Scientist: The binder covers a patch of strands and loops on CusF, a cation efflux system protein from Enterobacterales.

The target sequence is MKNIISIIVFTLFSSGAAFASDPHAGHGTMPQAEQAGQQSEQVISTQGEVKGIDADAKKLTVAHEPIPSLGWPAMTMRFTYEDPATVKDIKVGDKVKLDFIQRGPLSHIVSVSAIQ

The starting minibinder is SPFYDDFAKDLEILIANMGFSPETREKMKNIMREMAKESGGVLTENIFRKLKRKLLKVLEESGYKDDIMELEPKMTYLFRQKMREALLKALNQ

Folding the sequences together gives this model.
Amino acid sequence: MKNIISIIVFTLFSSGAAFASDPHAGHGTMPQAEQAGQQSEQVISTQGEVKGIDADAKKLTVAHEPIPSLGWPAMTMRFTYEDPATVKDIKVGDKVKLDFIQRGPLSHIVSVSAIQ
Amino acid sequence: SPFYDDFAKDLEILIANMGFSPETREKMKNIMREMAKESGGVLTENIFRKLKRKLLKVLEESGYKDDIMELEPKMTYLFRQKMREALLKALNQ
């Protein structure tokens, strides 16, 4: 299931009157509203050290390098996964390359692999 | 401006994923309800800063000081995302 974790900005949000006229064509602005969900699908890459694996909760704890695209410093945080195969070759203490997407407030693993 | 409740929904998901005690989660939920009333339904920078201060204080007092280092950047990211999404929708309507 391609359940892209689109952070859906609700239509209950009323645009200001100024935007009702669409004063900017949008060519110099980020792609139109159809891109909002794709922004949450952008794969973000980082590296770090595995500090914990909680198979029952399906969480991997990683002390990762700064992630400037999110404004995140180096920190230890929890990443979610669904398929146990995602972490099958990963052990606590491993240095890893980690690819993830933001699923709303959660950081969801696309792939993780040990490096060197 | 983004709606407070949309932000609070995502924040509740984040908090639930961090594994706090039921007592601590209830204290945080009560703060979020209080802030919902104070906000008038609108998420502003002032409302966000006050909410963050109150939640991080609960974590410190409840023995979750190390979890502040994870929660604070993630709350700030969520806030910025909600503000950015609201701006993009306003520009594209």
């Amino acid at each position: 299931m391609k359940n892209i974790i689109s952070i859906i900005v609700f239509t209950l949000f009323s645009s200001g009157a100024a935007f009702a006229s669409d004063p900017h064509a949008g060519h110099g602005t980020m792609p139109q509203a159809e891109q909002a969900g794709q922004q949450s699908e952008q794969v973000i890459s980082t590296q770090g050290e595995v500090k914990g694996i909680d198979a029952d909760a399906k969480k991997l704890t990683v002390a990762h390098e700064p992630i400037p695209s999110l404004g995140w410093p180096a920190m230890t945080m929890r990443f979610t996964y669904e398929d146990p195969a995602t972490v099958k070759d990963i052990k606590v203490g491993d240095k890893v390359k980690l690819d993830f997407i933001q699923r709303g407030p959660l950081s969801h693993i696309v792939s993780v692999s040990a490096i060197q | 401006s983004p709606f407070y409740d949309d932000f609070a929904k995502d924040l509740e998901i984040l908090i639930a994923n961090m594994g706090f005690s039921p007592e601590t989660r209830e204290k945080m939920k009560n703060i979020m309800r209080e802030m919902a009333k104070e906000s008038g339904g609108v998420l502003t920078e002032n409302i966000f800063r006050k909410l963050k201060r109150k939640l991080l204080k609960v974590l410190e007092e409840s023995g979750y000081k190390d979890d502040i280092m994870e929660l604070e950047p993630k709350m700030t990211y969520l806030f910025r995302q909600k503000m950015r999404e609201a701006l993009l929708k306003a520009l594209n309507q």

How do they meet?

Colleague: Every structure and outcome here is computed, and none is measured. The binder's first helix lies against target K59, P105 and L106. Its fourth covers a largely hydrophobic surface around target L70, W72, M75 and M77, with R78 offering a positive charge.

Scientist: Would you expect R84K with E85F to loosen the binder's hold?

Colleague: No, the predicted hold is about the same. Both sit in the fourth helix. Lysine drops a glancing contact with target Q39, while phenylalanine gains packing against target G37. The starting design stays the incumbent, our best so far.

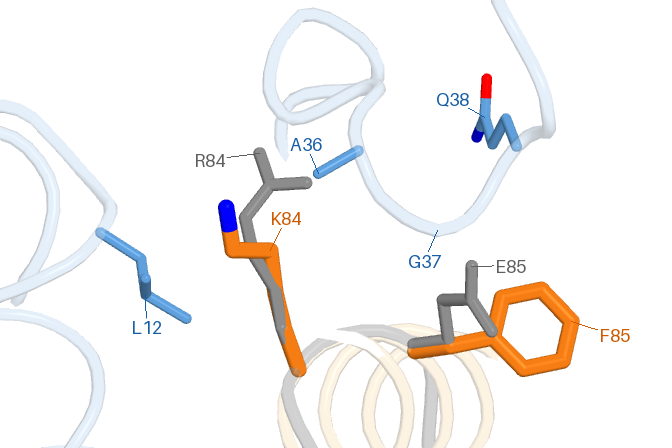
R84K and E85F near target L12, A36, G37 and Q38, with old side chains overlaid in gray, new ones orange and target residues blue. Only one of the repeated predictions is pictured each time, with dashes for its possible hydrogen bonds; the text goes by what most predictions agree on, which may be fewer bonds.

Scientist: True or false: D67R with L91M strengthens binding.

Colleague: False; predicted binding is essentially unchanged. Arginine replaces a salt bridge to target R78 with a like charge, and binder E70 also loses its bonds to R78. Residue 91 makes no lasting contact either way. The contacts don't explain why this costs so little.

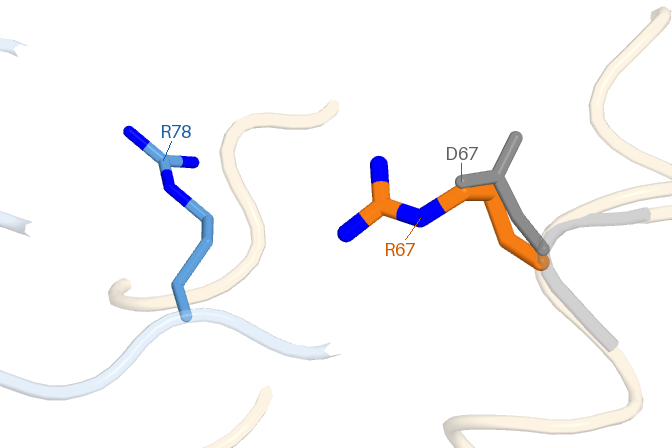
D67R beside target R78.

Scientist: Is it correct that the Y77P, E85R variant outperforms the incumbent?

Colleague: Incorrect; it is predicted to do far worse, with no reliable binding pose. Binder Y77 rests against target L70, W72 and Q102, whereas E85 has no stable contact. Proline removes that ring and can disrupt the helix, making it the likelier cause.

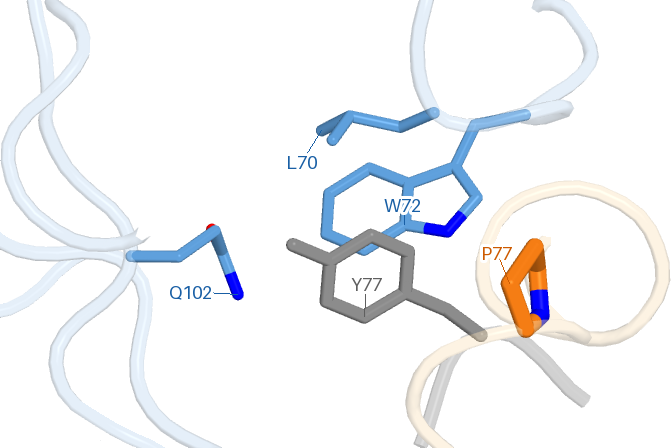
Y77P overlaid on the incumbent's pose, by target L70, W72 and Q102.

Scientist: Suppose Y77V and R80L are introduced. What happens?

Colleague: Predicted binding weakens greatly. The binder sits differently, with valine touching target W72 and M75 but not L70 or Q102. Leucine loses only a brush with target G71. Valine may be too small to replace the ring, though neither edit is isolated.

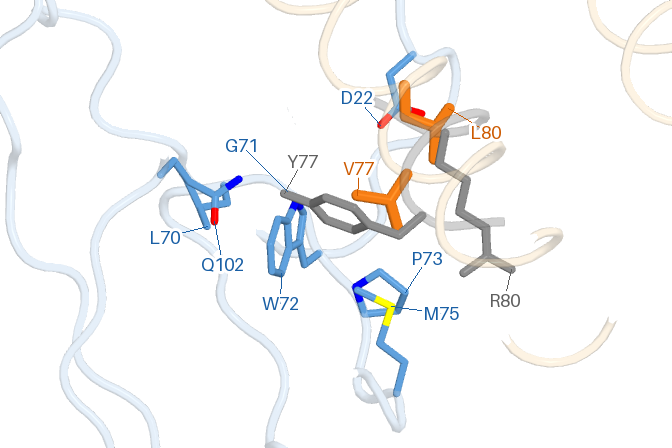
Y77V and R80L near target L70, G71, W72, M75 and Q102.

Scientist: Does M69P with L78I hurt binding?

Colleague: No, it helps in the prediction, and this variant becomes the incumbent. Residue 69 still grazes target M75, and residue 78 still leans on target P105. The pose shifts, perhaps to a better fit, but the contacts don't reveal why or which edit matters.

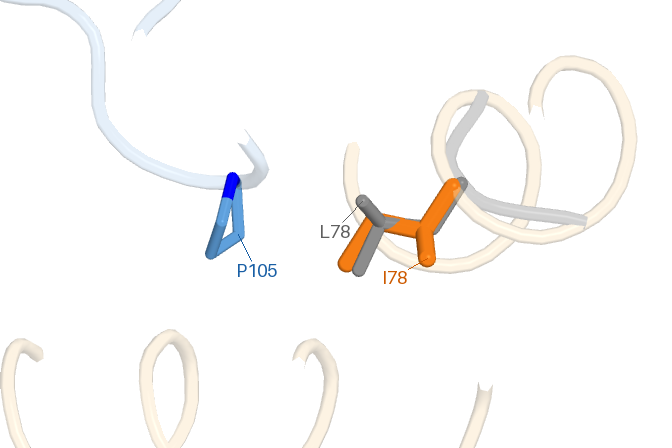
L78I against target P105, with the old binder overlaid on the new pose.

Scientist: Tell me plainly whether L87V with L88I helps or harms.

Colleague: Neither, really, as modelled. Near the end of the fourth helix, the shorter valine loses contact with target I8, and residue 88 has no steady partner before or after. That contact seems dispensable.

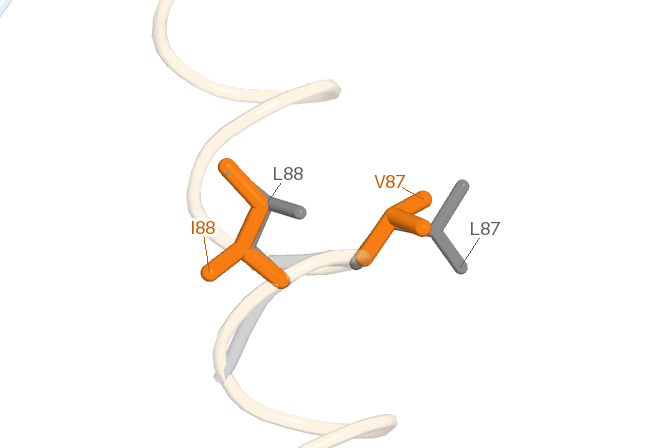
L87V and L88I, with no target residue close enough to draw.

Scientist: Would you expect M18L with E70A to loosen the hold?

Colleague: Yes, the predicted hold loosens greatly, and no dependable pose emerges. Binder M18, in the first helix, only skims target K59 and R78. Binder E70 lies against target M77 and binds R78 through both a salt bridge and a backbone hydrogen bond. Alanine can form neither, so I suspect that edit more.

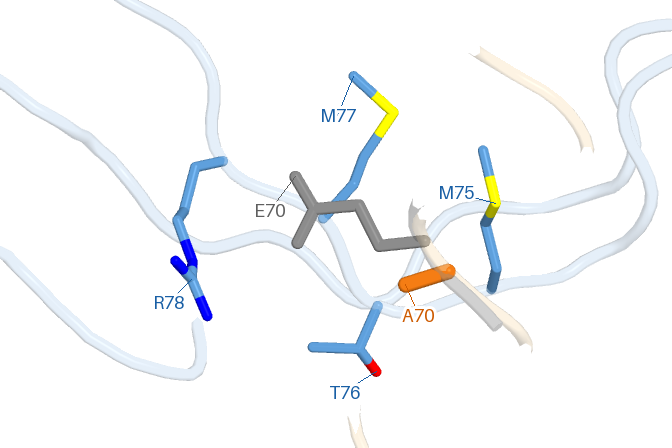
E70A overlaid on the incumbent's pose, by target M75, T76, M77 and R78.

Scientist: True or false: I13F with L91V strengthens binding.

Colleague: False; predicted binding gets much weaker. Phenylalanine keeps the contacts with target P105 and L106, but the pose shifts and binder D10 leaves P105. Valine loses target I8. The ring may be too bulky for the first helix to seat well, though L91V could contribute.

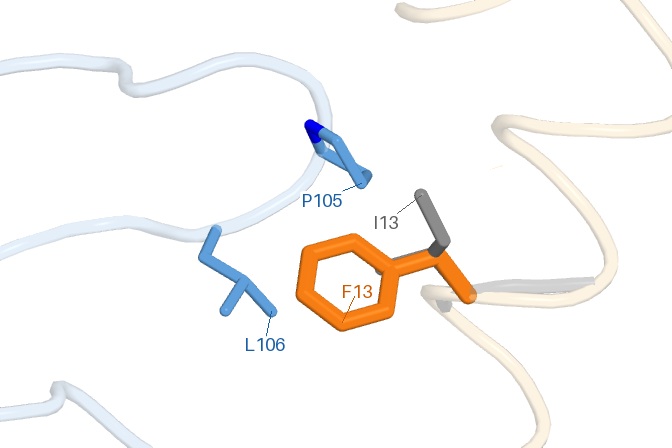
I13F against target P105 and L106, with the old binder overlaid on the new pose.

Scientist: Is it correct that the E70Y, K74Y variant outperforms the incumbent?

Colleague: Incorrect; the prediction is far worse and gives no trustworthy pose. The acid facing target R78 is gone, as is the flexible lysine lying across target W72 and M77. Rings a helical turn apart may crowd that surface.

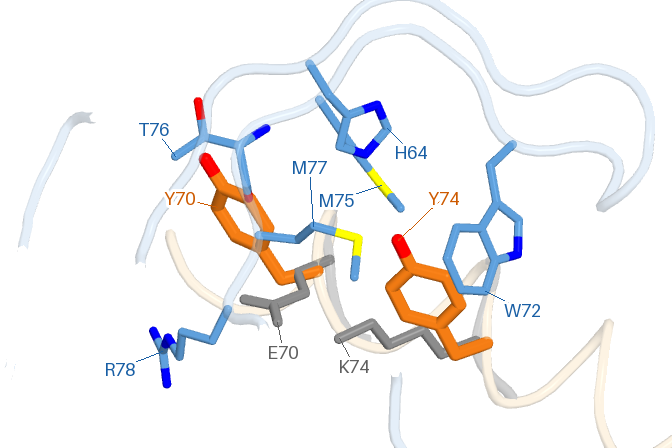
E70Y and K74Y overlaid on the incumbent's pose, by target W72, M75, M77 and R78.

Scientist: Suppose we make I78F and R80T. What happens to binding?

Colleague: It is predicted to weaken sharply, leaving the pose uncertain. Binder R80 has no stable contact in the incumbent, while I78 sits against target P105. Leucine and isoleucine both fit there, so phenylalanine may be too large.

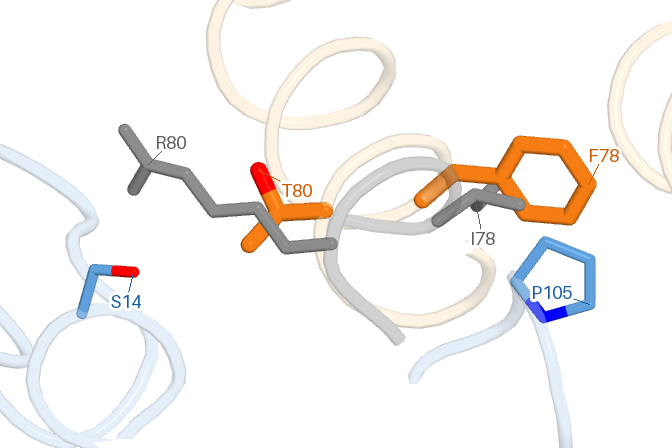
I78F and R80T overlaid on the incumbent's pose, by target S14 and P105.

Scientist: Does K74Y with Y77Q hurt?

Colleague: Yes, it hurts predicted binding badly, with no credible pose. The lysine and tyrosine being replaced both lie on target W72. Glutamine lacks a broad aromatic face, and a new ring at 74 evidently doesn't compensate. Either edit could be responsible.

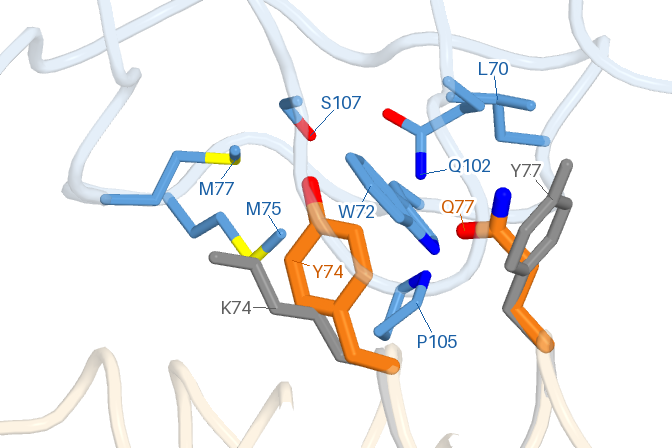
K74Y and Y77Q overlaid on the incumbent's pose, by target L70, W72, M77 and Q102.

Scientist: Plainly, does R80N with L91M help or harm?

Colleague: Neither, in the prediction. Residue 80 has no lasting contact before or after, and methionine gives up target I8. This tolerance points toward Y77V, I78F and I13F as the costlier edits in their pairs, although their partners were different substitutions.

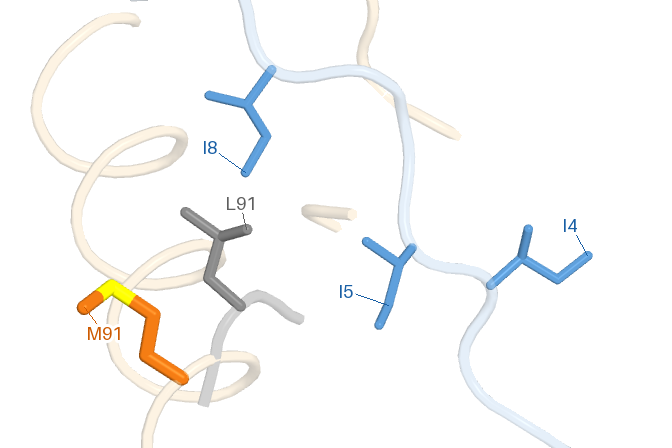
L91M near target I4, I5 and I8.

Scientist: Would you expect R84E with N92M to loosen the hold?

Colleague: No, the computed hold barely changes. Reversing the charge at 84 removes only faint contacts with target S15 and Q39, and residue 92 stays unengaged. Binder N17 gains a hydrogen bond to target K59, without evident benefit.

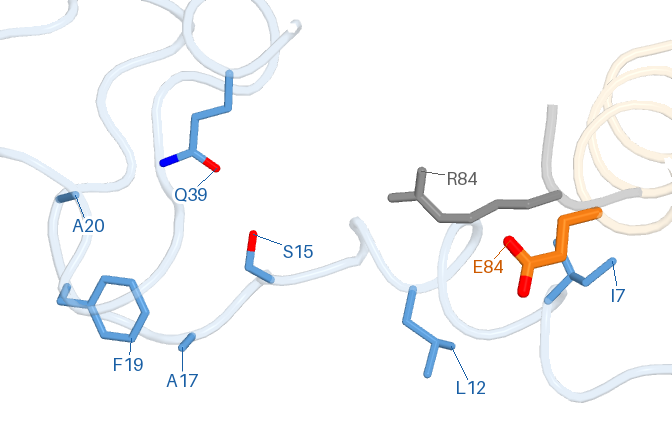
R84E near target L12, S15, F19 and Q39.

Scientist: True or false: E70Q with E85R strengthens binding.

Colleague: False; predicted binding is far weaker, with no convincing pose. Glutamine keeps glutamate's shape but lacks the charge to pair with target R78. However, binder E85 touches target A36 in the incumbent, and E85R appeared in an earlier poor variant, so charge at 70 is only one explanation.

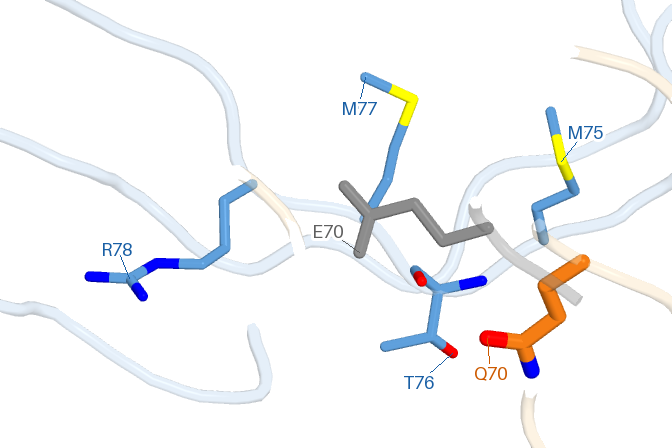
E70Q beside target M75, T76, M77 and R78.

Scientist: Is it correct that the N17S, P73Y variant outperforms the incumbent?

Colleague: Correct; it is predicted to bind far better and becomes the incumbent. Serine keeps the backbone hydrogen bond to target K59 but gives up L106. Tyrosine keeps the old proline's contacts with target P73 and M75 and adds W72. As the pose shifts, binder P69 settles onto target M75, and binder K74 hydrogen-bonds to target S107. A larger aromatic surface and a more regular helix could explain the gain, but N17S may share the credit.

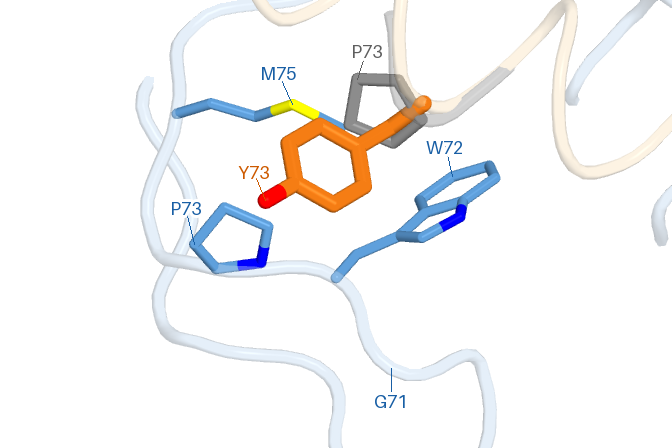
Binder P73Y against target G71, W72, P73 and M75, with the old binder overlaid on the new pose.

Scientist: Suppose M32I and E60V are introduced. What then?

Colleague: The prediction shows little change. These sit in the second and third helices, and neither engages the target before or after.

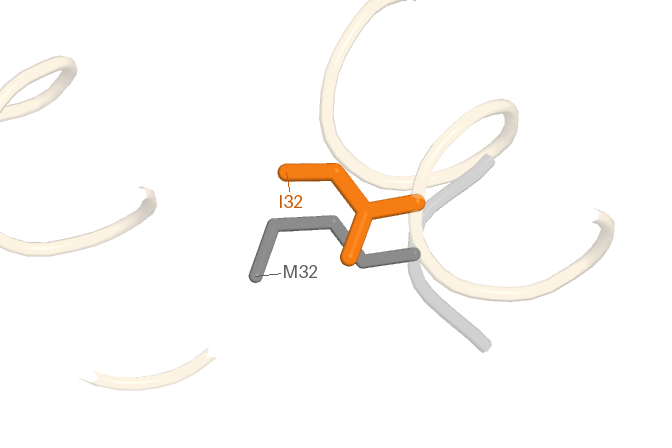
M32I, with no target residue close enough to draw.

Scientist: Does I31A with K74N hurt binding?

Colleague: No, predicted binding is essentially unchanged. Residue 31, in the second helix, stays out of contact. Asparagine keeps target W72 but loses M77 and the hydrogen bonds to S107 and the backbone of R78. Binder Y77 also comes off target W72. The contacts don't explain this tolerance, but lysine appears optional.

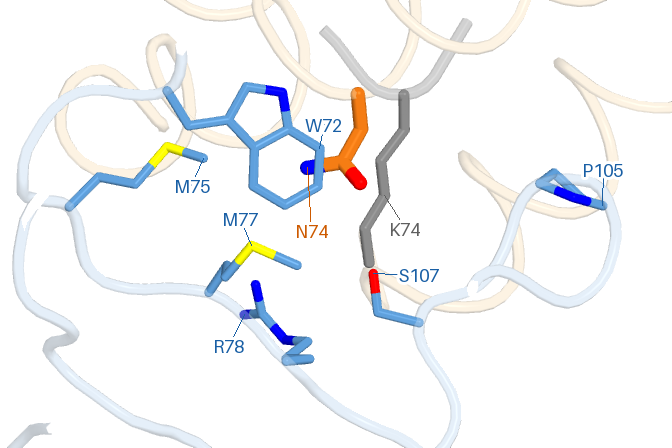
K74N near target W72, M77, R78 and S107.

Scientist: Which design comes out best?

Colleague: The one carrying M69P, L78I, N17S and P73Y. It has a confident modelled interface and is predicted to bind far better than the start.

Its sequence is SPFYDDFAKDLEILIASMGFSPETREKMKNIMREMAKESGGVLTENIFRKLKRKLLKVLEESGYKDDIPELEYKMTYIFRQKMREALLKALNQ

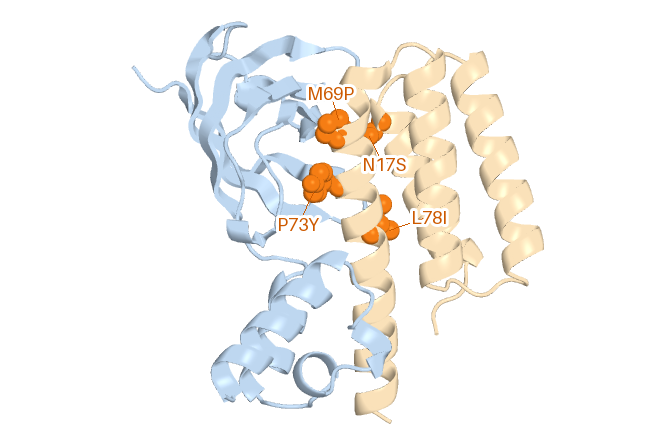
The final complex, with the target pale blue, the binder pale orange and the changed side chains as orange spheres.

Scientist: So what does this target want from a binder?

Colleague: The predictions favor tyrosines at binder positions 73 and 77, covering target L70, W72, P73, M75 and Q102. They favor glutamate at 70, facing target R78, and moderately sized aliphatic side chains at 13 and 78, against target P105. Serine at 17 keeps a backbone bond to target K59, and proline at 69 suits target M75. Positions 67 and 74 make contacts but tolerate some change, as does much of the fourth helix's far end.

The predictions argue against replacing E70 or Y77, putting rings at 13, 74 or 78, and possibly arginine at 85. Because the edits come in pairs, each of these preferences remains an inference.